A glycine in the last turn of a helix is the most distinctive residue of this site: with no side chain, it lets a partner come right up to the backbone. It belongs to the target, an N-acetyltransferase from an Alphaproteobacteria bacterium, and the partner is an 86-residue helical minibinder. All structures and binding changes here are computed, not measured.

Target sequence: MFTIRDASLSEIMKAHALVPEFGEGGDVDFAGRLSGTTSLSIIGLAGDAVAGYAVCYLKDNCTAYIWMVGTLPDYRRQGVYQQLFTHIHAWAVGQGATRLVLKTRNNKRHMLAWLVKNDFLFTEIEPQDDISQNRILTEKLI

Starting binder sequence: NEEEENEQEALKRFLEFIEYLRKHANKKTREFLTEFLKEVDEKGIKNLEEAWELYKRLAVKHFPDKNRQRRLLSAFKLIMELFKDQ

Backbone model:
Amino acid sequence: MFTIRDASLSEIMKAHALVPEFGEGGDVDFAGRLSGTTSLSIIGLAGDAVAGYAVCYLKDNCTAYIWMVGTLPDYRRQGVYQQLFTHIHAWAVGQGATRLVLKTRNNKRHMLAWLVKNDFLFTEIEPQDDISQNRILTEKLI
Amino acid sequence: NEEEENEQEALKRFLEFIEYLRKHANKKTREFLTEFLKEVDEKGIKNLEEAWELYKRLAVKHFPDKNRQRRLLSAFKLIMELFKDQ
Repeated sequence: MFTIRDASLSEIMKAHALVPEFGEGGDVDFAGRLSGTTSLSIIGLAGDAVAGYAVCYLKDNCTAYIWMVGTLPDYRRQGVYQQLFTHIHAWAVGQGATRLVLKTRNNKRHMLAWLVKNDFLFTEIEPQDDISQNRILTEKLI
Repeated sequence: NEEEENEQEALKRFLEFIEYLRKHANKKTREFLTEFLKEVDEKGIKNLEEAWELYKRLAVKHFPDKNRQRRLLSAFKLIMELFKDQ
């Protein structure tokens, strides 16, 4: 049902704005962050509707960093994450990367559960004032 | 027949995704995938099983490192699962 394809930064910005937490963050400098990198920007579509998106870049020859990934609540448990990650996995292997890296906040319990189920290991904690906001660094060897 | 048509459609979608990955790949992987796509066409490969056997043979030819071979085969299986479920 979902179509995964390359997305422009404009499309990524629009998808990002549909995430309910948008009002909590400041401006995100997509062009600046991706400047000089080998990167992947993809969108997942259900017909014409945005179901999810991802932005990744190589941190080095071995490491693909999943900088942003998100789905709209209405598309959870419909395989959007799995399709996005399958695409990212194949892309990363094609670049020669040997691991995927992703950070998420401690209160993202469903994402953390999904990461455990999908063989991501938790490697570091970046402490925050509120423990629920701690950032959990994860990796998957590919 | 309908089974043959379904196999050809699955192969078509898989090869389109491989062409996409080739365009994003580093140099050595791009060379490997380019030869794979060329041989699929030249040999008239008609199903995913034949494509898989060719892919495995070419992965060995292009990448002597066994860990790299394993990663390429694993990525192929994930791609196959993606298009079989659609």

At the start, binder A25, N26 and T29 gather around that glycine, target G94. The binder's first helix lies against target D6, H87, A90 and W91, while its fourth reaches target H89, A90, V93, T98 and I142. Each swap is made on the baseline, the best design so far.

## Trial 1: N26->Y

Scoring N26->Y predicts far poorer binding to the target. Binder N26 sits in the loop after the first helix, where it hydrogen bonds backbone to backbone with target G94, rests against target Q95 and bonds to that residue's backbone. With tyrosine, the binder cannot be placed reliably. The ring is probably a poor substitute for a small amide here, and the starting design remains the baseline.

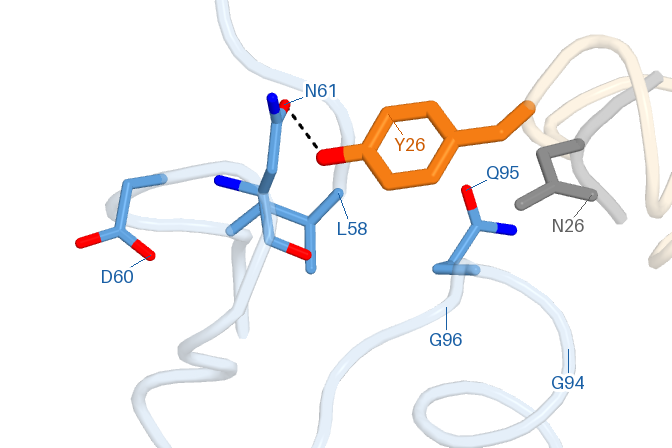
N26->Y, with the old side chain in gray, the new one in orange and target residues, including G94, Q95 and G96, in blue. The close-ups each come from a single predicted structure, whose polar contacts are dashed; the text counts only contacts that most of the models share.

## Trial 2: R71->F

When R71->F is applied, binding is expected to weaken sharply. From the fourth helix, binder R71 lies against target T98 and I142 and hydrogen bonds to the I142 backbone. The variant yields no trustworthy complex. Phenylalanine lacks arginine's reach, flexibility and charge, any of which could matter, and the swap is dropped.

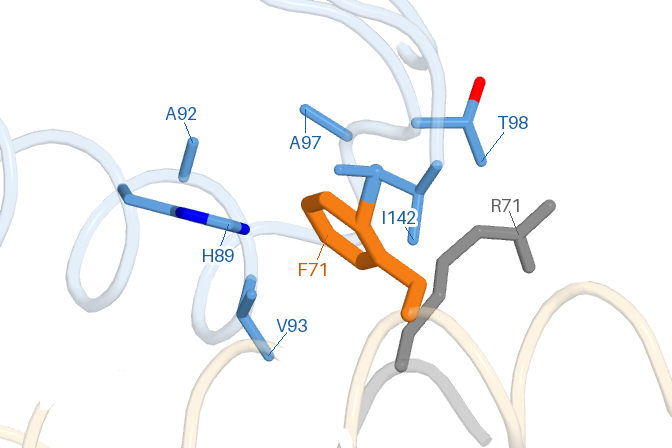
R71->F near target V93, T98 and I142.

## Trial 3: K12->Q

Should the binder carry K12->Q, its affinity is predicted to rise. Position 12 is on the first helix, and neither lysine nor glutamine holds a lasting contact with the target. Elsewhere, binder R68 stops packing against target V93. The swap removes a positive charge, but the contacts do not explain the gain. Q12 joins the baseline.

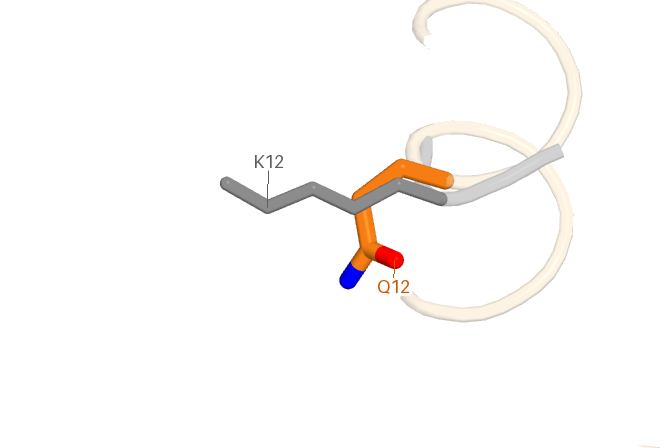
K12->Q, with no target residue close enough to draw.

## Trial 4: Y20->N

With Y20->N in place, modelled binding is far weaker than for the baseline. Binder Y20, on the first helix, both packs against and hydrogen bonds to target D6 and H87. Asparagine only touches D6, apparently too short to bridge the pair.

The binder's loop also loosens: A25 leaves target G94, and N26 loses its backbone bond to G94 and its packing against target Q95. A new bond from binder R68 to the G94 backbone evidently does not compensate. Y20 stays.

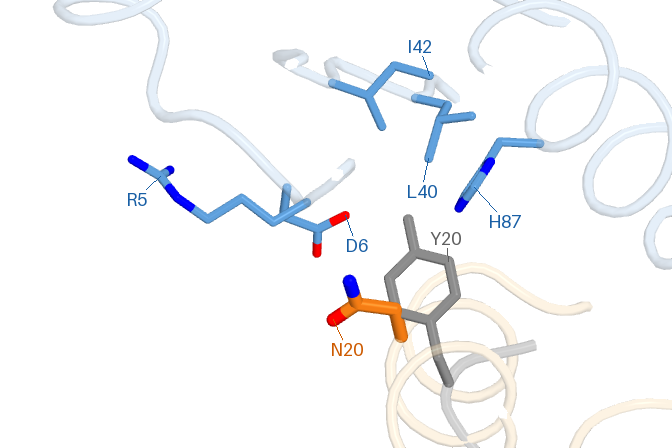
Y20->N near target D6, L40 and H87.

## Trial 5: L82->Q

L82->Q, at the edge of the binding region, is predicted to disfavor binding. Binder L82, late in the fourth helix, only grazes target Q83 and T86, whereas glutamine settles against T86. Firmer contact need not help: an amide that gives up water without gaining a hydrogen bond may cost more than it returns. The baseline is unchanged.

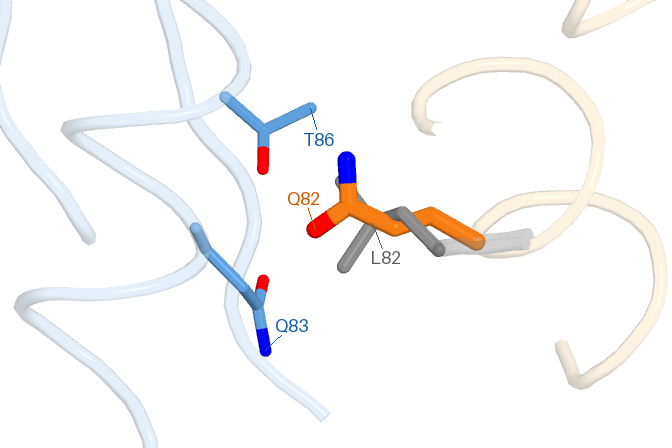
L82->Q beside target Q83 and T86.

## Trial 6: L82->A

Modelling L82->A suggests better binding to the target. Leucine's glancing touch on target Q83 and T86 disappears, and alanine makes no stable contact in its place. Taken with the glutamine result, this hints that the position has little to gain from reaching the target. Alanine also suits a helix well. A82 is carried forward alongside Q12.

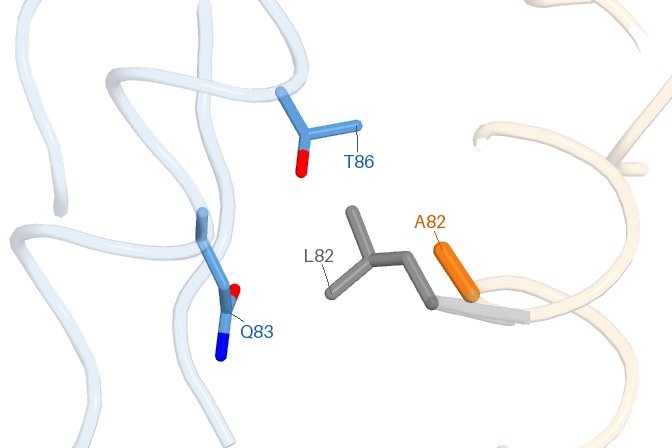
L82->A beside target Q83 and T86.

## Trial 7: D85->N

When D85->N is applied, computed binding stays about the same. This residue near the binder's C-terminus has no regular target partner, as either an acid or an amide. Binder A25 loses its packing against target G94 with no evident net cost. The baseline keeps D85.

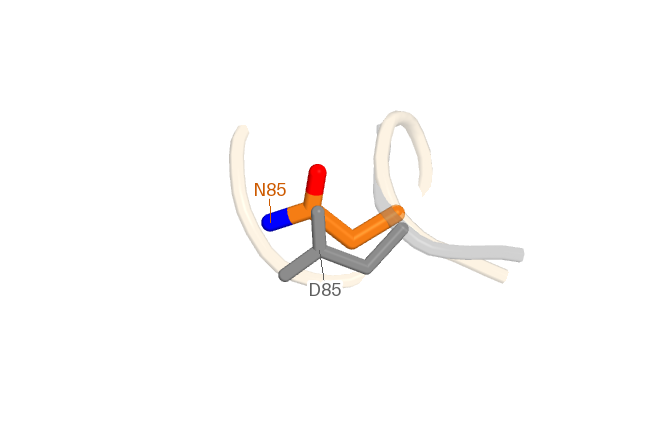
D85->N, with no target residue within drawing range.

## Trial 8: R68->K

Should the binder carry R68->K, its affinity is expected to fall. Binder R68, in the fourth helix, hydrogen bonds to the backbone of target V93, and lysine keeps both that bond and the positive charge. Binder A25 comes away from target G94, but it did so without penalty in trial 7. The contacts leave the loss unexplained, though arginine's broad, flat head may suit this backbone better. R68 stays.

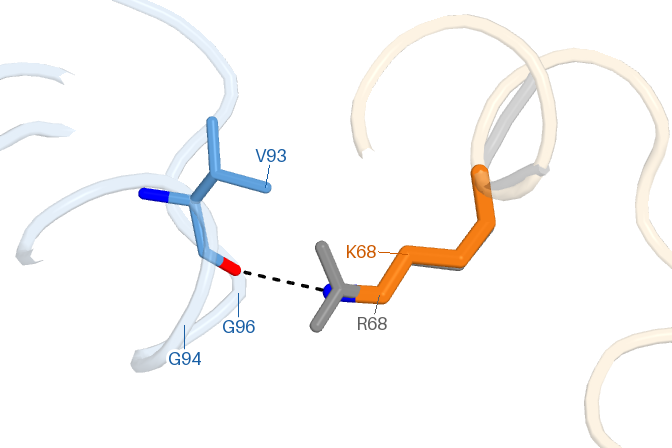
R68->K near target V93, G94 and G96.

## Trial 9: R71->F

With R71->F in place, now alongside Q12 and A82, predicted binding is far weaker than for the baseline. Here binder R71 rests on target T98 and I142 without its earlier hydrogen bond, yet phenylalanine again leaves the binding mode uncertain. That bond is therefore unlikely to be the whole reason arginine is preferred. R71 is retained.

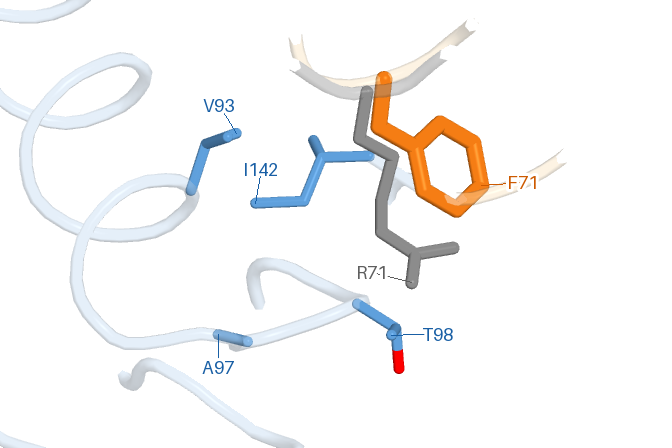
R71->F near target A97, T98 and I142.

## Trial 10: N26->K

N26->K, within the binder's contact loop, strongly disfavors binding in the model. Asparagine's hydrogen bonds to the backbone of target G94 and Q95 give way to a complex too uncertain to interpret. Lysine can also donate hydrogen bonds, but its charged tip probably lies too far out to serve the same partner. The swap is discarded.

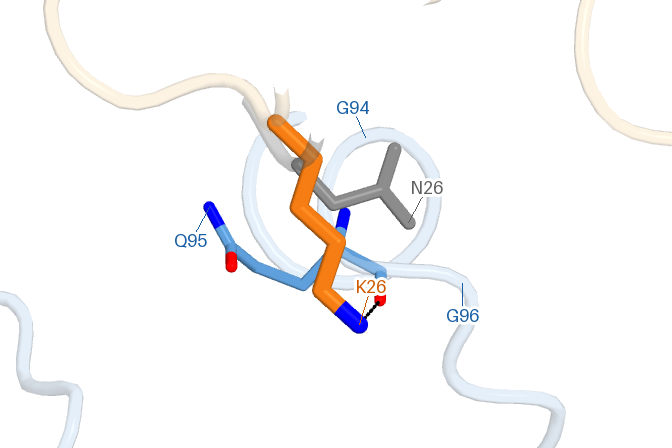
N26->K beside target G94, Q95 and G96.

## Trial 11: F17->R

Scoring F17->R predicts poorer binding. In the first helix, the ring of binder F17 covers target H87 and A90. Arginine keeps H87 and reaches target I4, but leaves A90.

Other binder residues adjust: Y20 gains target L40, L21 gains target H87 and W91, and L78 loses target T86 and H89. The new contacts seem not to repay the lost nonpolar cover on A90 and the looser fourth helix. F17 stays.

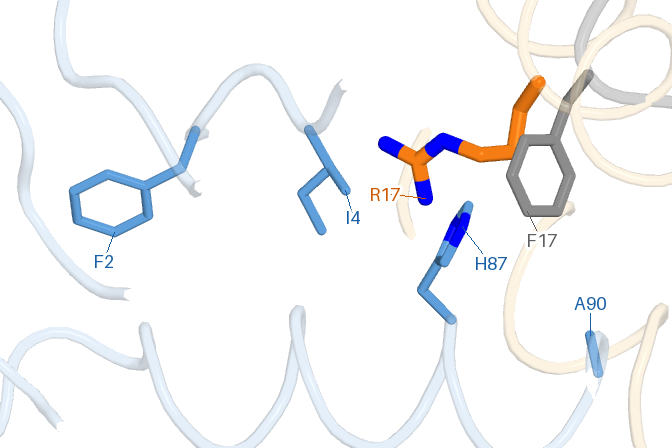
F17->R near target I4, H87 and A90.

## Trial 12: S74->N

When S74->N is applied, binding is predicted to strengthen. Position 74 lies in the fourth helix near binder R71 and A75, both of which touch the target, but neither serine nor asparagine does so consistently. No contact accounts for the improvement, so the effect may be indirect. N74 enters the baseline with Q12 and A82.

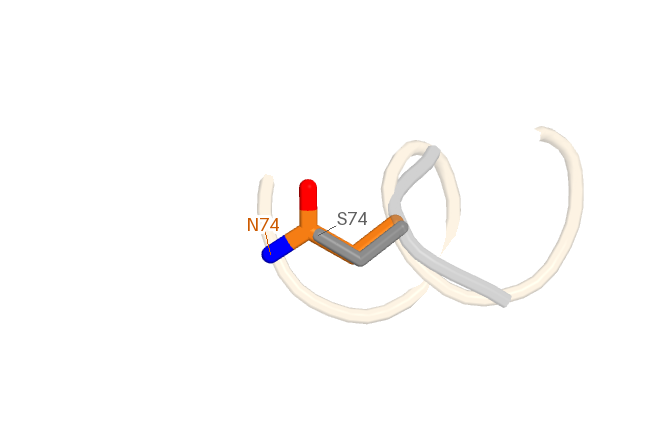
S74->N, with no target residue near enough to show.

## Trial 13: H24->S

Should the binder carry H24->S, its affinity is expected to hold about steady. Binder H24 ends the first helix, hydrogen bonding to target D6 and leaning on target W91, while its backbone bonds to target Q95. Serine keeps only the backbone bond.

Meanwhile, binder L21 picks up W91, and binder A75 gains target H89 and A90 as binder L78 lets go of H89. This repacking may offset the loss, or histidine's side chain may contribute little overall. The baseline keeps H24.

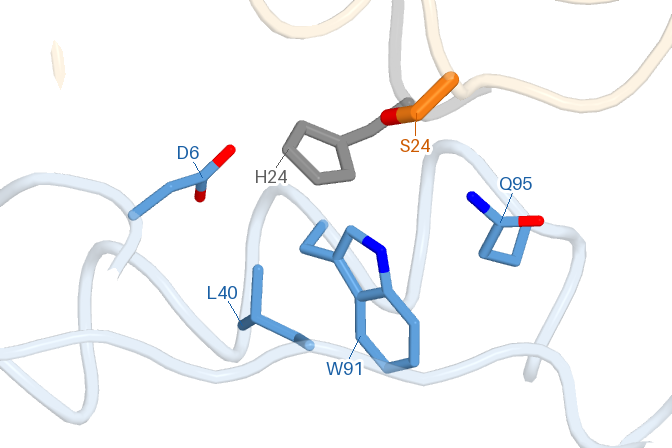
H24->S among target D6, L40, W91 and Q95.

## Trial 14: N26->T

With N26->T in place, computed binding is much weaker than for the baseline. Threonine is small and polar like asparagine, yet no dependable arrangement on the target emerges. Its branched side chain and shorter reach may not suit the loop shape that lets binder N26 engage target G94 and Q95. The swap is not kept.

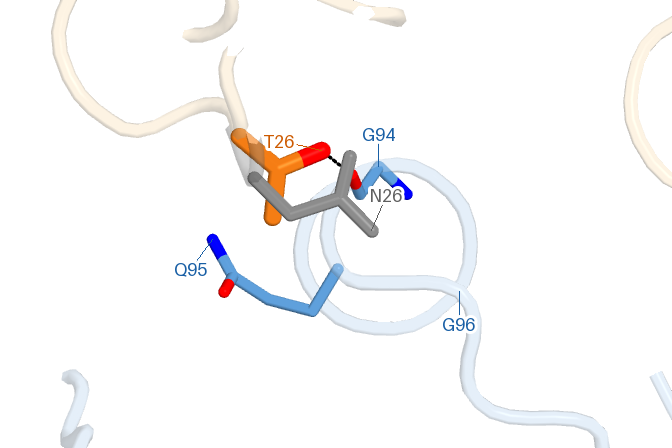
N26->T beside target G94, Q95 and G96.

## Trial 15: H24->F

H24->F, within the binding region, is predicted to disfavor binding heavily. Binder H24 meets target D6 and W91, whereas the phenylalanine variant has no credible placement. Since serine is tolerated, losing the hydrogen bond to D6 is an insufficient explanation. More likely, a larger nonpolar ring fits badly beside the aspartate. The baseline stands.

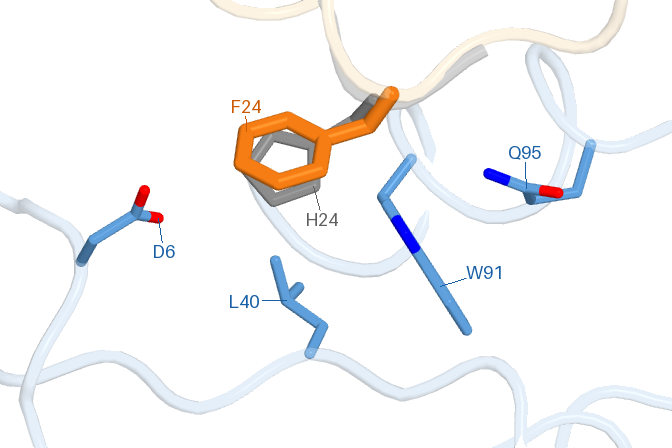
H24->F among target D6, L40, W91 and Q95.

## Trial 16: T29->I

Modelling T29->I suggests far poorer binding. Binder T29, in the second helix, sits against target G94 and hydrogen bonds to its backbone. Isoleucine is similarly branched but replaces the hydroxyl with a bulkier hydrocarbon group, which cannot make that bond and may crowd the glycine. The resulting complex is too doubtful to show which matters more. T29 stays.

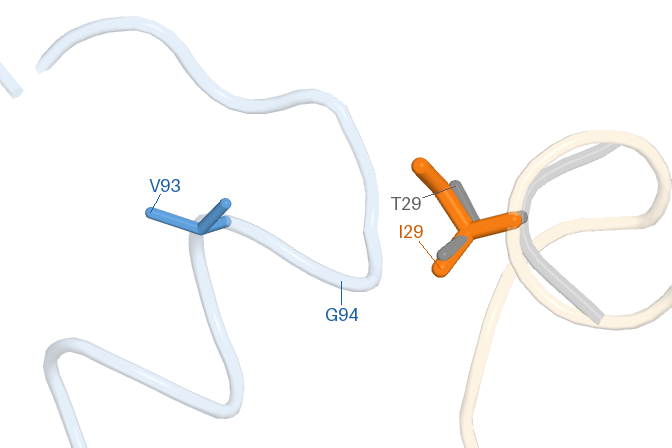
T29->I beside target V93 and G94.

## Trial 17: N26->H

When N26->H is applied, binding is expected to weaken greatly. Histidine can donate and accept hydrogen bonds, as asparagine can, but the model finds no convincing replacement for the hold on target G94 and Q95. Together with tyrosine, lysine and threonine, this points to a need for asparagine's particular size and geometry. N26 remains.

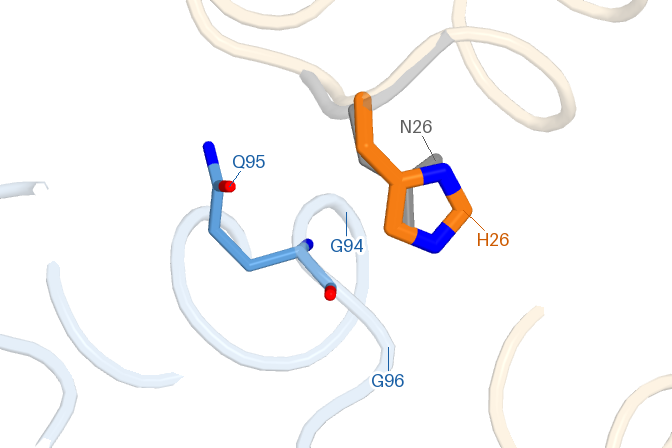
N26->H beside target G94, Q95 and G96.

## Trial 18: H24->K

Should the binder carry H24->K, its predicted affinity rises. Histidine's hydrogen bond to target D6 becomes a salt bridge, and lysine adds packing against target L40. Contact with target W91 and the backbone bond to target Q95 both survive.

Lysine seems to match this mixed surface, laying a flexible carbon chain along the nonpolar residues and bringing a positive charge to the acid. Serine offers neither feature, and phenylalanine offers only rigid bulk. K24 joins the baseline.

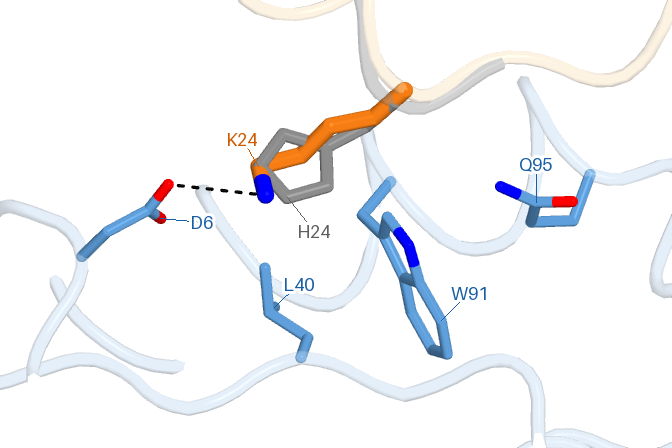
H24->K among target D6, L40, W91 and Q95.

## Trial 19: E9->R

With E9->R in place, modelled binding is about the same as for the baseline. Position 9, early in the first helix, holds no persistent target contact with either side chain, which probably explains why even a charge reversal matters little. E9 stays.

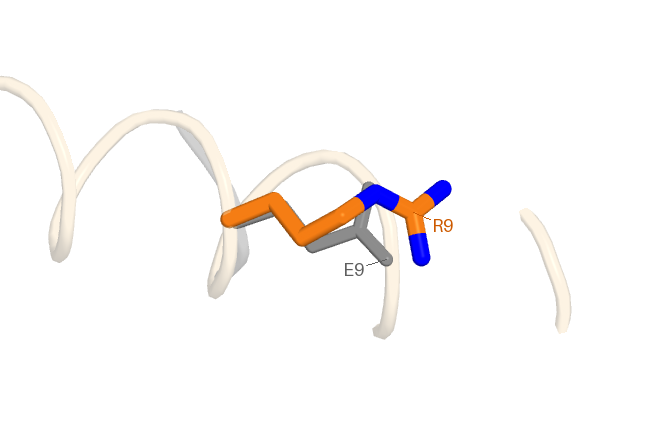
E9->R, with no target residue close enough to appear.

## The best design

The best design comes from trial 18 and carries K12->Q, H24->K, S74->N and L82->A. It is predicted to bind far better than the starting design, and its interface is modelled with confidence. Of the new residues, only K24 makes steady contact with the target.

Final binder sequence: NEEEENEQEALQRFLEFIEYLRKKANKKTREFLTEFLKEVDEKGIKNLEEAWELYKRLAVKHFPDKNRQRRLLNAFKLIMEAFKDQ

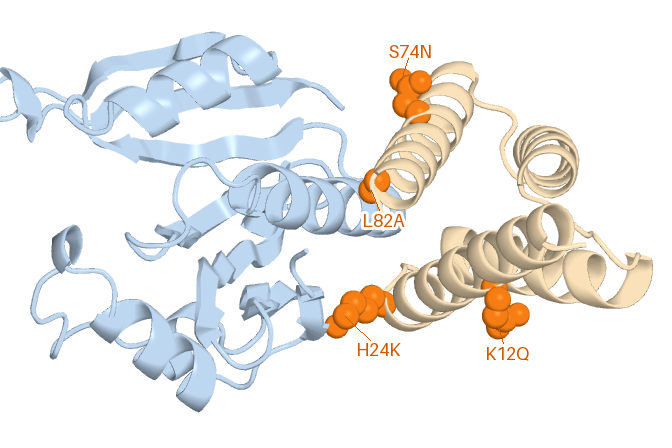
The whole final complex, with the target in pale blue, the binder in pale orange and the side chains that differ from the start as orange spheres.

## What this target wants

The predictions favor a binder that grips the exposed backbone at target V93, G94 and Q95 with closely fitted polar groups: asparagine at binder position 26, threonine at 29 and arginine at 68. Nearby, they favor arginine at 71, stretched along target T98 and I142.

Around target D6, they favor tyrosine at binder position 20, long enough to span to target H87, and lysine at 24, pairing with the acid while lying against target L40 and W91. Binder F17 supplies aromatic cover for target H87 and A90. Binder L21, L72, A75, L78 and I79 complete the nonpolar face over target H89, A90 and V93, although no trial tests them. Outside the main contacts, glutamine at 12, asparagine at 74 and alanine at 82 are preferred, for less certain reasons.

The swaps most strongly disfavored are those that replace binder N26, put isoleucine at 29, shorten Y20 to asparagine or place phenylalanine at 24 or 71. Arginine at 17, lysine at 68 and glutamine at 82 carry smaller but clear predicted costs.